Changing the side chains of a minibinder for oxalate decarboxylase OxdD

The target is oxalate decarboxylase OxdD from Actinomycetes, possibly a single domain of it: MTENSSYLFRFAEAAPNEFDVGTLKGAHERNFPVLRDQEGSVYRIRLEGGGIREPHWHPTAWELNYVIAGRARWTVLGTHPDGDYRNETFEAGPDDLVFAPQGFFHYFENVSDTDPLEVLVVFNTSTQEPNDDIGIVGTVNSLPRHVLAASFGVPVSTFDNLPTEVKPVIISRRPPA

The starting design is a 63-residue minibinder with three helices: GLSLEERMQIVEDEMDKYEEYLDENADLTEEEFFSGRSKDEPVAIALGRLRILRMFLHFLEQQ

Predicted structure:
């Protein structure tokens, strides 16, 4: 099997972005050019035991997740058509789908301390959507501090040492019990 | 410190800024507004930030 095609993407050969407790690799318009203008891209995310994908949202894309292996706890936050705001938290395992509508805040974590979680992620954009993610740090830094203080009922000085570095993808380790 | 009503007003005032922006720069159906779906990135970001502020206001309302 030595032939390639412009319609074929070999995920096994794709270079991952590596994090302390996980990896992320994907097919998007830069490395799979046939996707240009097709409103689709696909990623594989692996979280080692205890791995967490930080809370984040996507301004211009939805996210559809298929669990390949392992188990995860998801939280999805959204507004219903009637204007009522609510969130839902649930577990998903192999062969399950989890949908995060465009603009909805969400996060997930590997529920195992030892077994890996592997998830296939589909976006309805062909660009590198993870580079445009807005995470919890970016969200907090985008709002005036007096609004944050009012929201949380704390002094404005609470935010004096808030990290200001914005990273598009944060994968971190769950603290020990 | 600030009263709960004063804190809610601060959040509502910030929400008003994004609502005004959306009124001036977008022609959204009710479904688009609540779903937050827009291919126009500045509009989509404004909708997302408004959703976050609504979350804050919702939690204040539960106090």
């Amino acid at each position: 099997m030595t032939e390639n095609s412009s319609y074929l993407f070999r995920f096994a050969e794709a270079a991952p972005n590596e994090f302390d407790v996980g990896t992320l690799k994907g097919a998007h318009e830069r490395n799979f050019p046939v996707l240009r203008d097709q409103e689709g891209s696909v990623y594989r995310i692996r979280l080692e035991g205890g791995g967490i994908r930080e809370p984040h949202w996507h301004p211009t894309a939805w996210e559809l997740n298929y669990v390949i292996a392992g188990r995860a706890r998801w939280t999805v936050l959204g507004t219903h058509p009637d204007g009522d705001y609510r969130n839902e938290t649930f577990e998903a395992g192999p062969d399950d789908l989890v949908f995060a509508p465009q603009g909805f805040f969400h996060y997930f974590e590997n529920v195992s301390d030892t077994d890996p979680l592997e998830v296939l992620v589909v976006f309805n954009t062909s660009t590198q959507e993870p580079n445009d993610d807005i995470g919890i740090v970016g969200t907090v830094n985008s709002l005036p501090r007096h609004v944050l203080a009012a929201s949380f009922g704390v002094p404005v000085s609470t935010f004096d040492n808030l990290p200001t570095e914005v990273k598009p993808v944060i994968i971190s380790r769950r603290p020990p019990a | 410190g600030l009263s709960l009503e004063e804190r809610m007003q601060i959040v509502e005032d910030e929400m008003d800024k994004y609502e005004e922006y959306l009124d001036e720069n977008a022609d959204l159906t009710e479904e688009e507004f609540f779903s937050g779906r827009s291919k126009d990135e500045p509009v989509a970001i404004a909708l997302g930030r408004l959703r976050i502020l609504r979350m804050f206001l919702h939690f204040l309302e539960q106090q």

The binder's first helix lies against target Pro144, Val147 and Ala150. Its second helix and the following loop meet target Pro81, Gln102 and Glu39, while its third runs from target Pro59 and Trp57 to a largely nonpolar patch around Leu143 and Phe152.

All structures and binding effects here are computed, not measured. Each mutant changes binder residues in the baseline, the best design so far, and is carried forward only where stated. The changes come in pairs, so neither partner's effect is isolated.

The first mutant combines Arg7Ile and Arg51Leu. Arg7, in the first helix, rests on target Ala150 and hydrogen-bonds to its backbone; Arg51, in the third, does the same with target Gly103 and also touches Phe104. This variant should bind far less tightly than the baseline. No reliable complex emerges, perhaps because neither aliphatic side chain can donate a hydrogen bond.

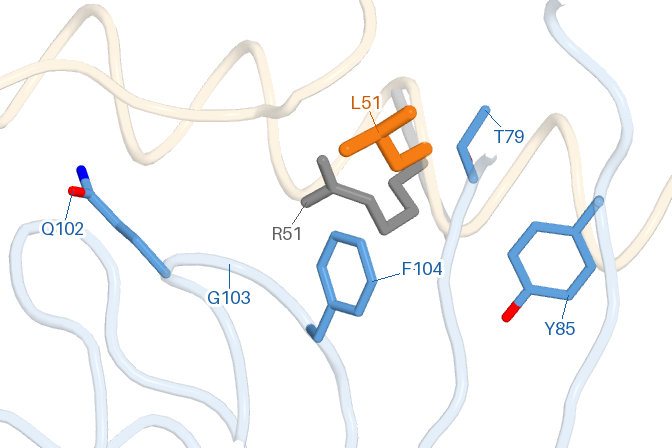
Arg51Leu laid onto the earlier pose near target Gln102, Gly103 and Phe104, with the old side chain gray, the new one orange and target residues blue. Throughout, dashed lines are the polar contacts of just the one model drawn; the description keeps to bonds found in a majority of the models.

Ser35Asp comes with Arg51Val. Ser35, in the second helix, grazes target Gln102 and Phe104, close to Arg51's hold on Gly103. Per the model, the pair probably impairs recognition. Asp35 stays marginal, and Val51 only brushes target Gly78, Thr79 and Gly103. Binder Arg54 gains contact with target Thr79, but this apparently cannot replace arginine's reach and hydrogen bond at position 51.

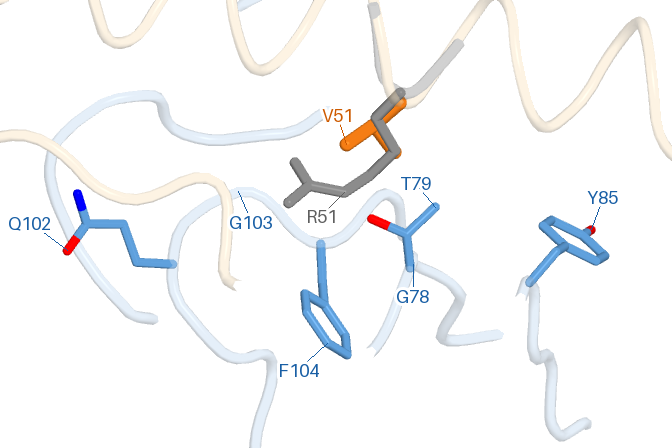
Arg51Val with target Gly78, Thr79, Gly103 and Phe104.

Arg7Lys and Arg37Asn replace the arginine bonded to target Ala150 and a loop arginine lying against target Gln102. Engineered into the baseline, they are predicted to loosen binding greatly. The mutant has no dependable placement. Lysine keeps the charge, so arginine's flat, multi-donor tip may matter, though the loop change could equally be responsible.

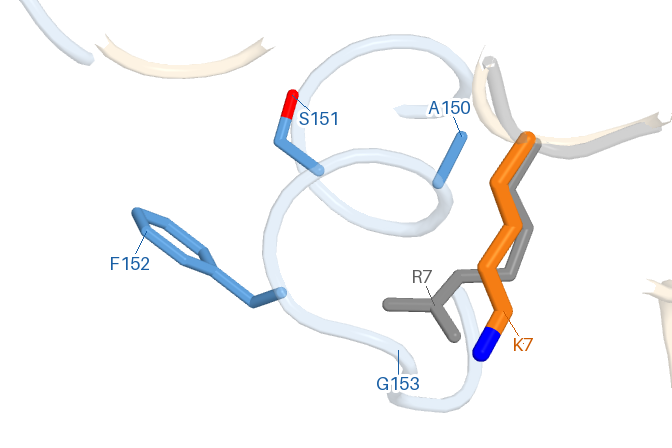
Arg7Lys laid onto the earlier pose beside target Ala150, Ser151 and Gly153.

Next come Ser38Ile and Ile45Trp. The backbone of loop residue Ser38 hydrogen-bonds to target Gln102, and Ile45, in the third helix, touches target Pro59. This variant should bind more tightly, and it becomes the baseline. Ile38 keeps the backbone bond, while Trp45 spans target Trp57, Pro59 and Ile134. Binder Arg49 gains a bond to target Ser142's backbone, although Arg51 lets go of target Gly103 and Ala44 of Pro59. The broad indole ring plausibly covers nonpolar surface that isoleucine cannot reach.

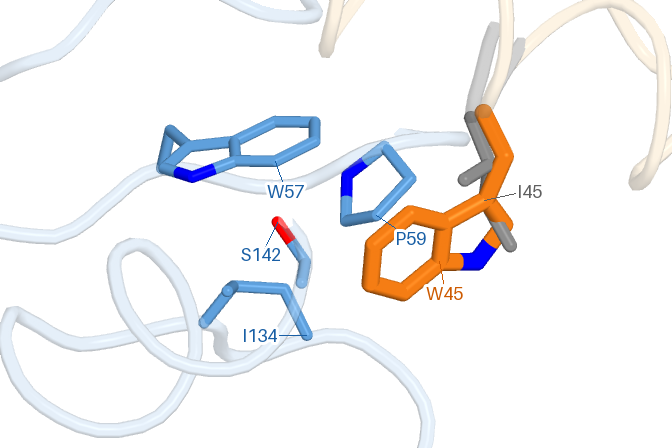
Ile45Trp with target Trp57, Pro59, Ile134 and Ser142.

Ile38Gly is paired with Leu47Tyr. Ile38 holds target Gln102 through its backbone; Leu47, in the third helix, has no lasting target contact. The model suggests that recognition suffers. Gly38 keeps the bond and Tyr47 remains unengaged, but binder Phe34 shifts from target Thr79 and Pro81 to Gln102 and Gly103, and binder Lys39 loses its salt bridge to target Glu39. Glycine may leave the loop too flexible.

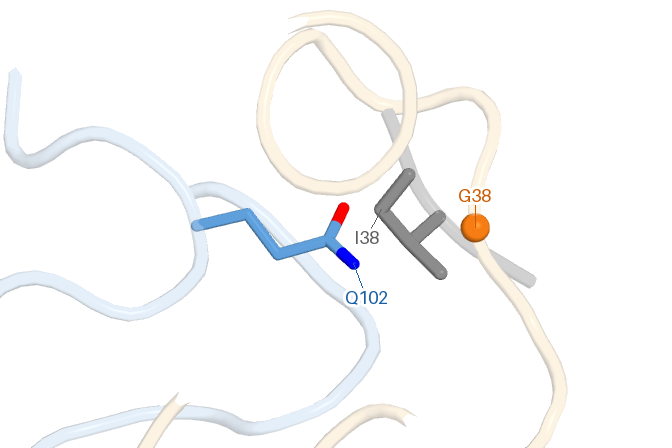
Ile38Gly beside target Gln102.

Trp45Val and Arg49Met both alter the third helix. Trp45 covers target Trp57, Pro59 and Ile134, while Arg49 bonds to target Ser142 and leans on Leu143. Together the changes are expected to loosen binding. Val45 no longer reaches Trp57, and Met49 touches target Thr139 and Leu143 without the hydrogen bond. Lost aromatic coverage and a lost donor are both plausible costs.

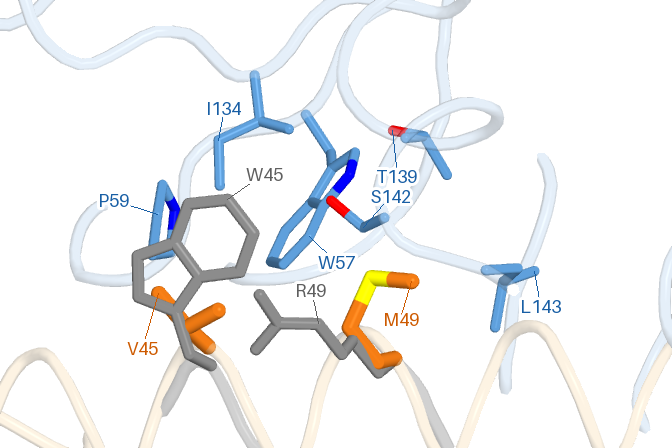
Trp45Val and Arg49Met with target Trp57, Pro59, Ile134, Thr139, Ser142 and Leu143.

Lys39Ser accompanies Gly48Arg. Loop residue Lys39 forms the salt bridge with target Glu39, and Gly48, in the third helix, just skims target Trp57. The mutant should bind much less tightly. Its position on the target is unresolved. Serine cannot supply the charge, and arginine probably needs more room than the helix has beside Trp57.

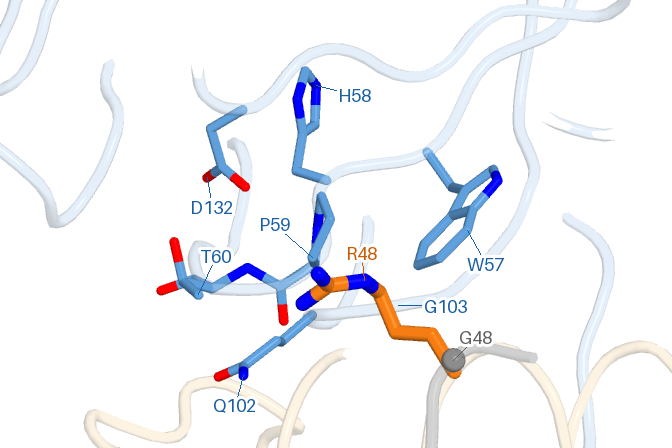
Gly48Arg laid onto the earlier pose near target Trp57, His58, Pro59 and Thr60.

Arg7Tyr and Arg37Pro follow. In this baseline, Arg7 bonds to target Ala150 and also touches Gly153, while Arg37 rests on target Asn124. Per the model, recognition is probably severely impaired, and no convincing complex forms. Tyrosine may be unable to reproduce arginine's bonding geometry, and proline may constrain the loop. Every replacement of Arg7 so far has a second change alongside, so its importance remains an inference.

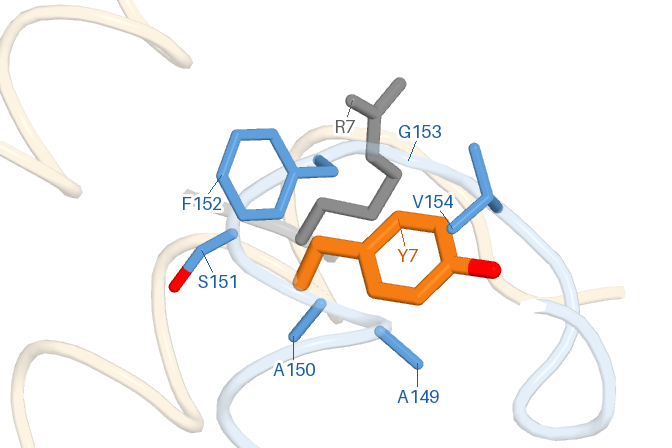
Arg7Tyr near target Ala150, Ser151, Phe152 and Gly153.

Ile52Leu and Leu60Asn change third-helix residues that sit against target Trp57 and Thr139, and against Ser151, respectively. Built into the baseline, they weaken predicted binding. Leu52 keeps both partners, Asn60 hydrogen-bonds to Ser151's backbone, and binder Arg51 gains a bond to target Gln102. These contacts do not explain the decline, but they show that extra hydrogen bonds need not improve a design.

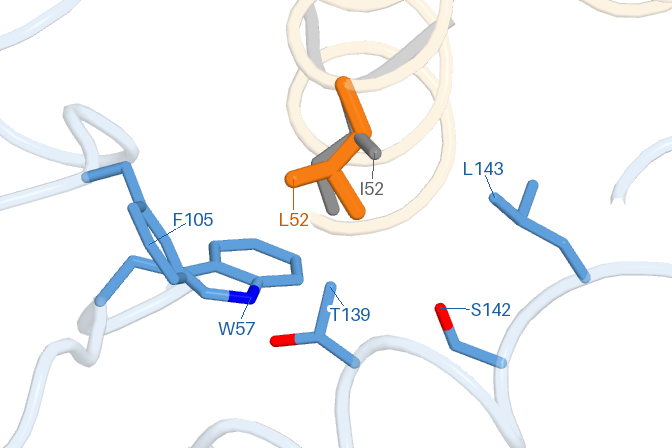
Ile52Leu with target Trp57, Phe105 and Thr139.

Ala44Thr and Arg54Leu alter lightly engaged positions in the third helix. Ala44 brushes target Pro59, Thr60 and Gln102, and Arg54 brushes target Thr79. This variant should bind far more weakly. It cannot be placed with confidence, and such faint contacts offer little explanation. Branched threonine might crowd the target or suit the helix less well than alanine.

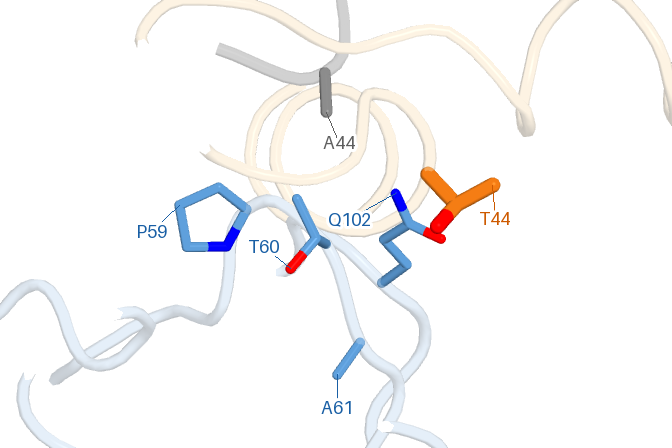
Ala44Thr laid onto the earlier pose near target Pro59, Thr60 and Gln102.

Arg49Gly is combined with Leu60Phe. Arg49 engages target Ser142 and Leu143, and Leu60 touches target Ser151. The model points to much poorer recognition. Gly49 merely grazes target Trp57, Phe60 finds no partner beyond Ser151, and binder Arg7 adds a bond to Ser151's backbone. Like methionine, glycine forfeits the Ser142 bond; it also gives up Leu143 and may destabilize the helix.

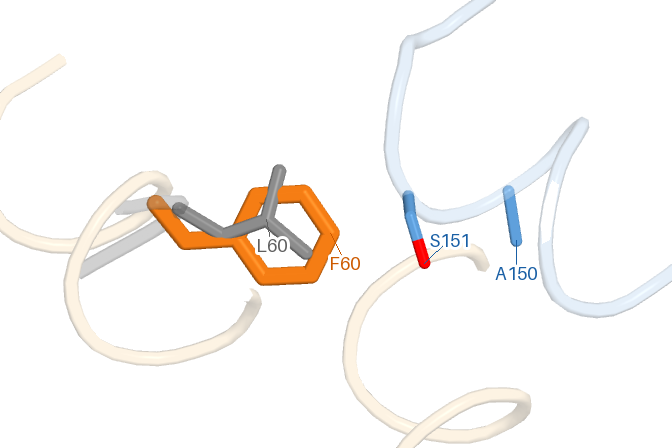
Leu60Phe beside target Ala150 and Ser151.

Ile10Asn and Leu53Pro replace two nonpolar residues, one in the first helix against target Val147 and Ala150, the other in the third against target Leu143. Introduced together, they are predicted to loosen binding sharply. No trustworthy arrangement results. Asparagine puts a polar amide on a nonpolar patch, and proline likely disrupts the third helix.

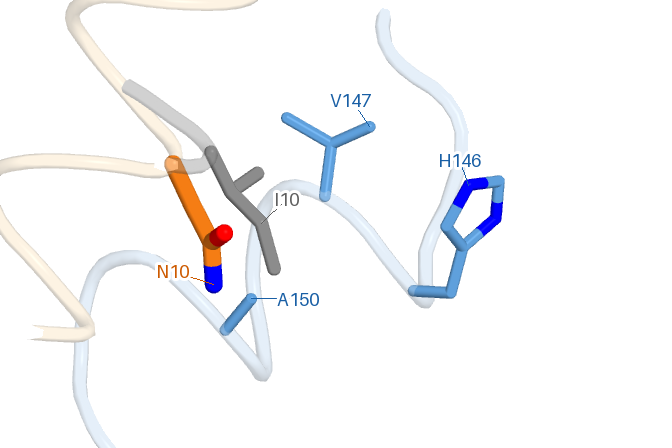
Ile10Asn near target His146, Val147 and Ala150.

Tyr18Thr comes with Trp45Tyr. Tyr18, in the first helix, lightly touches target Ser142 and Leu143, while Trp45 spans target Trp57, Pro59 and Ile134. The mutant should bind less tightly than the baseline. Thr18 makes no consistent contact, and Tyr45 retains only Ile134. As with valine, Trp57 is lost, suggesting that the breadth of tryptophan matters more than simply having an aromatic ring.

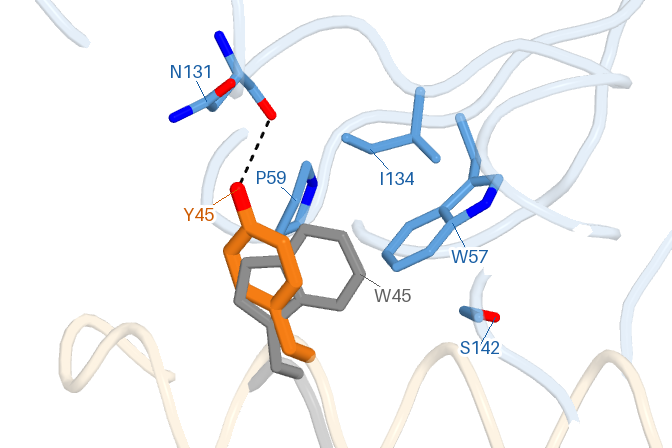
Trp45Tyr with target Trp57, Pro59 and Ile134.

Ile10Trp is paired with Phe59Leu. Ile10 sits on target Val147 and Ala150, and Phe59, late in the third helix, skims target Ser151. Per the model, the pair probably harms recognition badly. The binding geometry is left uncertain. Tryptophan may be too bulky between the first helix and the target, although losing Phe59 could also disturb the binder's fold.

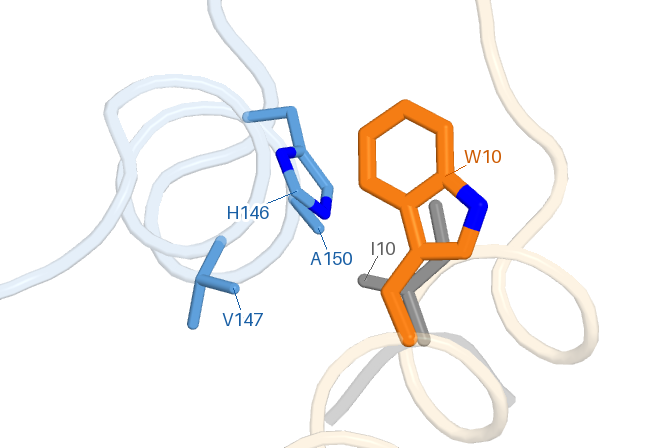
Ile10Trp near target His146, Val147 and Ala150.

Glu14Ala and Leu53Tyr approach one patch from two helices. Glu14 lies against target Pro144 and Val147, and Leu53 against target Leu143. In the baseline, these changes loosen computed binding. Ala14 keeps only Val147, while Tyr53 touches both Leu143 and Val147. Binder Phe56 picks up target Leu148, but Arg49 loses its bond to target Ser142. The larger ring may displace its neighbours while alanine leaves Pro144 uncovered.

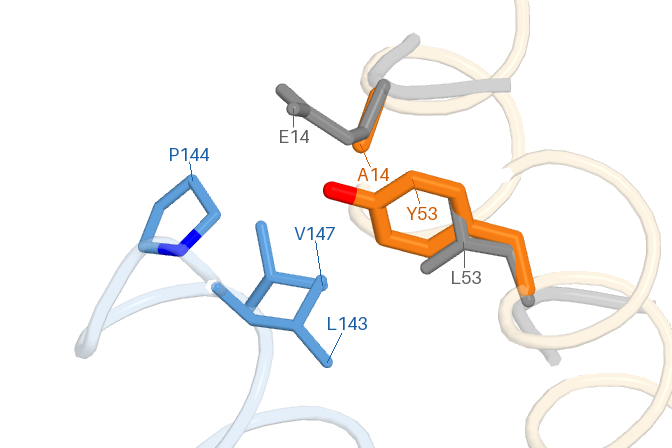
Leu53Tyr and Glu14Ala with target Leu143, Pro144 and Val147.

Ile10Val accompanies Phe33Lys. Ile10 contacts target Val147 and Ala150; Phe33, in the second helix, has no stable target partner. This variant should bind more tightly, and it becomes the baseline. Val10 keeps both contacts and Lys33 makes none. Nearby, binder Phe34 trades target Thr79 for Pro101 and Phe104, and Gly36's backbone bonds to target Asn124, though the Lys39 salt bridge and binder Glu41's contact with target Thr60 disappear. The gain may be indirect, through a reseating of the second helix and loop.

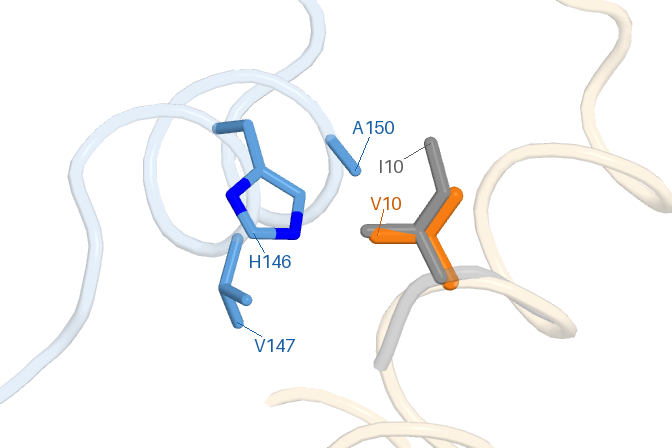
Ile10Val beside target His146, Val147 and Ala150.

Phe34Tyr is combined with Ile38Phe. Phe34 nestles among target His80, Pro81, Pro101 and Phe104, and Ile38's backbone holds target Gln102. The model indicates greatly impaired recognition. Tyr34 moves to target Thr79 and Gly83. Phe38 keeps its bond and the salt bridge returns, but binder Gly36, Arg37 and Lys39 lose hydrogen bonds to target Asn124, Gln102 and Thr60, respectively. The added hydroxyl may not fit the pocket, or the bulkier residue 38 may reshape the loop.

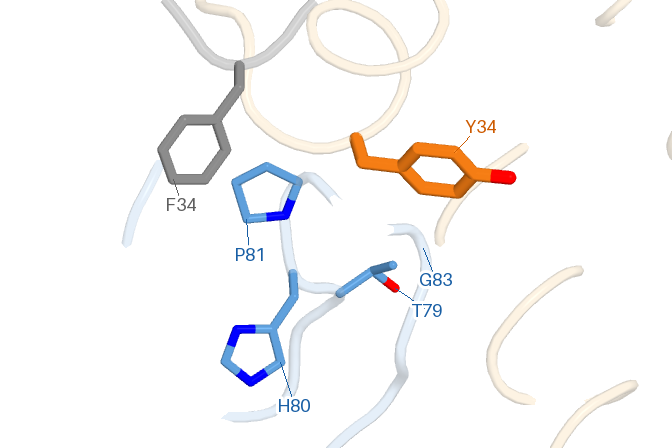
Phe34Tyr with target Thr79, His80, Pro81 and Gly83, the old binder laid onto the new pose.

The best design overall carries Ile10Val, Phe33Lys, Ser38Ile and Ile45Trp. It is predicted to bind far better than the start, with a confidently modelled interface: GLSLEERMQVVEDEMDKYEEYLDENADLTEEEKFSGRIKDEPVAWALGRLRILRMFLHFLEQQ

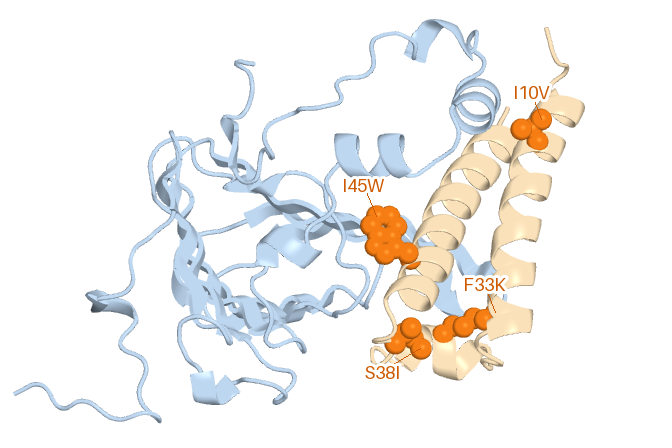
The final complex, with the target pale blue, the binder pale orange and side chains that differ from the start as orange spheres.

For this target, the predictions favor broad nonpolar coverage along the binder's third helix: tryptophan at 45 over target Trp57, Pro59 and Ile134, Ile52 beside Trp57, and Leu53 and Phe56 against Leu143. They favor a compact aliphatic residue at 10 facing target Val147 and Ala150, and phenylalanine at 34 among target His80, Pro81, Pro101 and Phe104. Arginines at 7 and 49 reach the target backbone at Ala150 and Ser142, and Arg51 lies on target Phe104. Binder residues 36 to 39 hydrogen-bond to target Gln102, Asn124 and Thr60, an arrangement that seems to count for more than the salt bridge to target Glu39.

With the caution that every change is tested in a pair, the predictions argue against replacing those three arginines, shrinking Trp45, enlarging Ala44 or Gly48, placing a polar or bulky residue at 10, and putting proline or glycine into the third helix.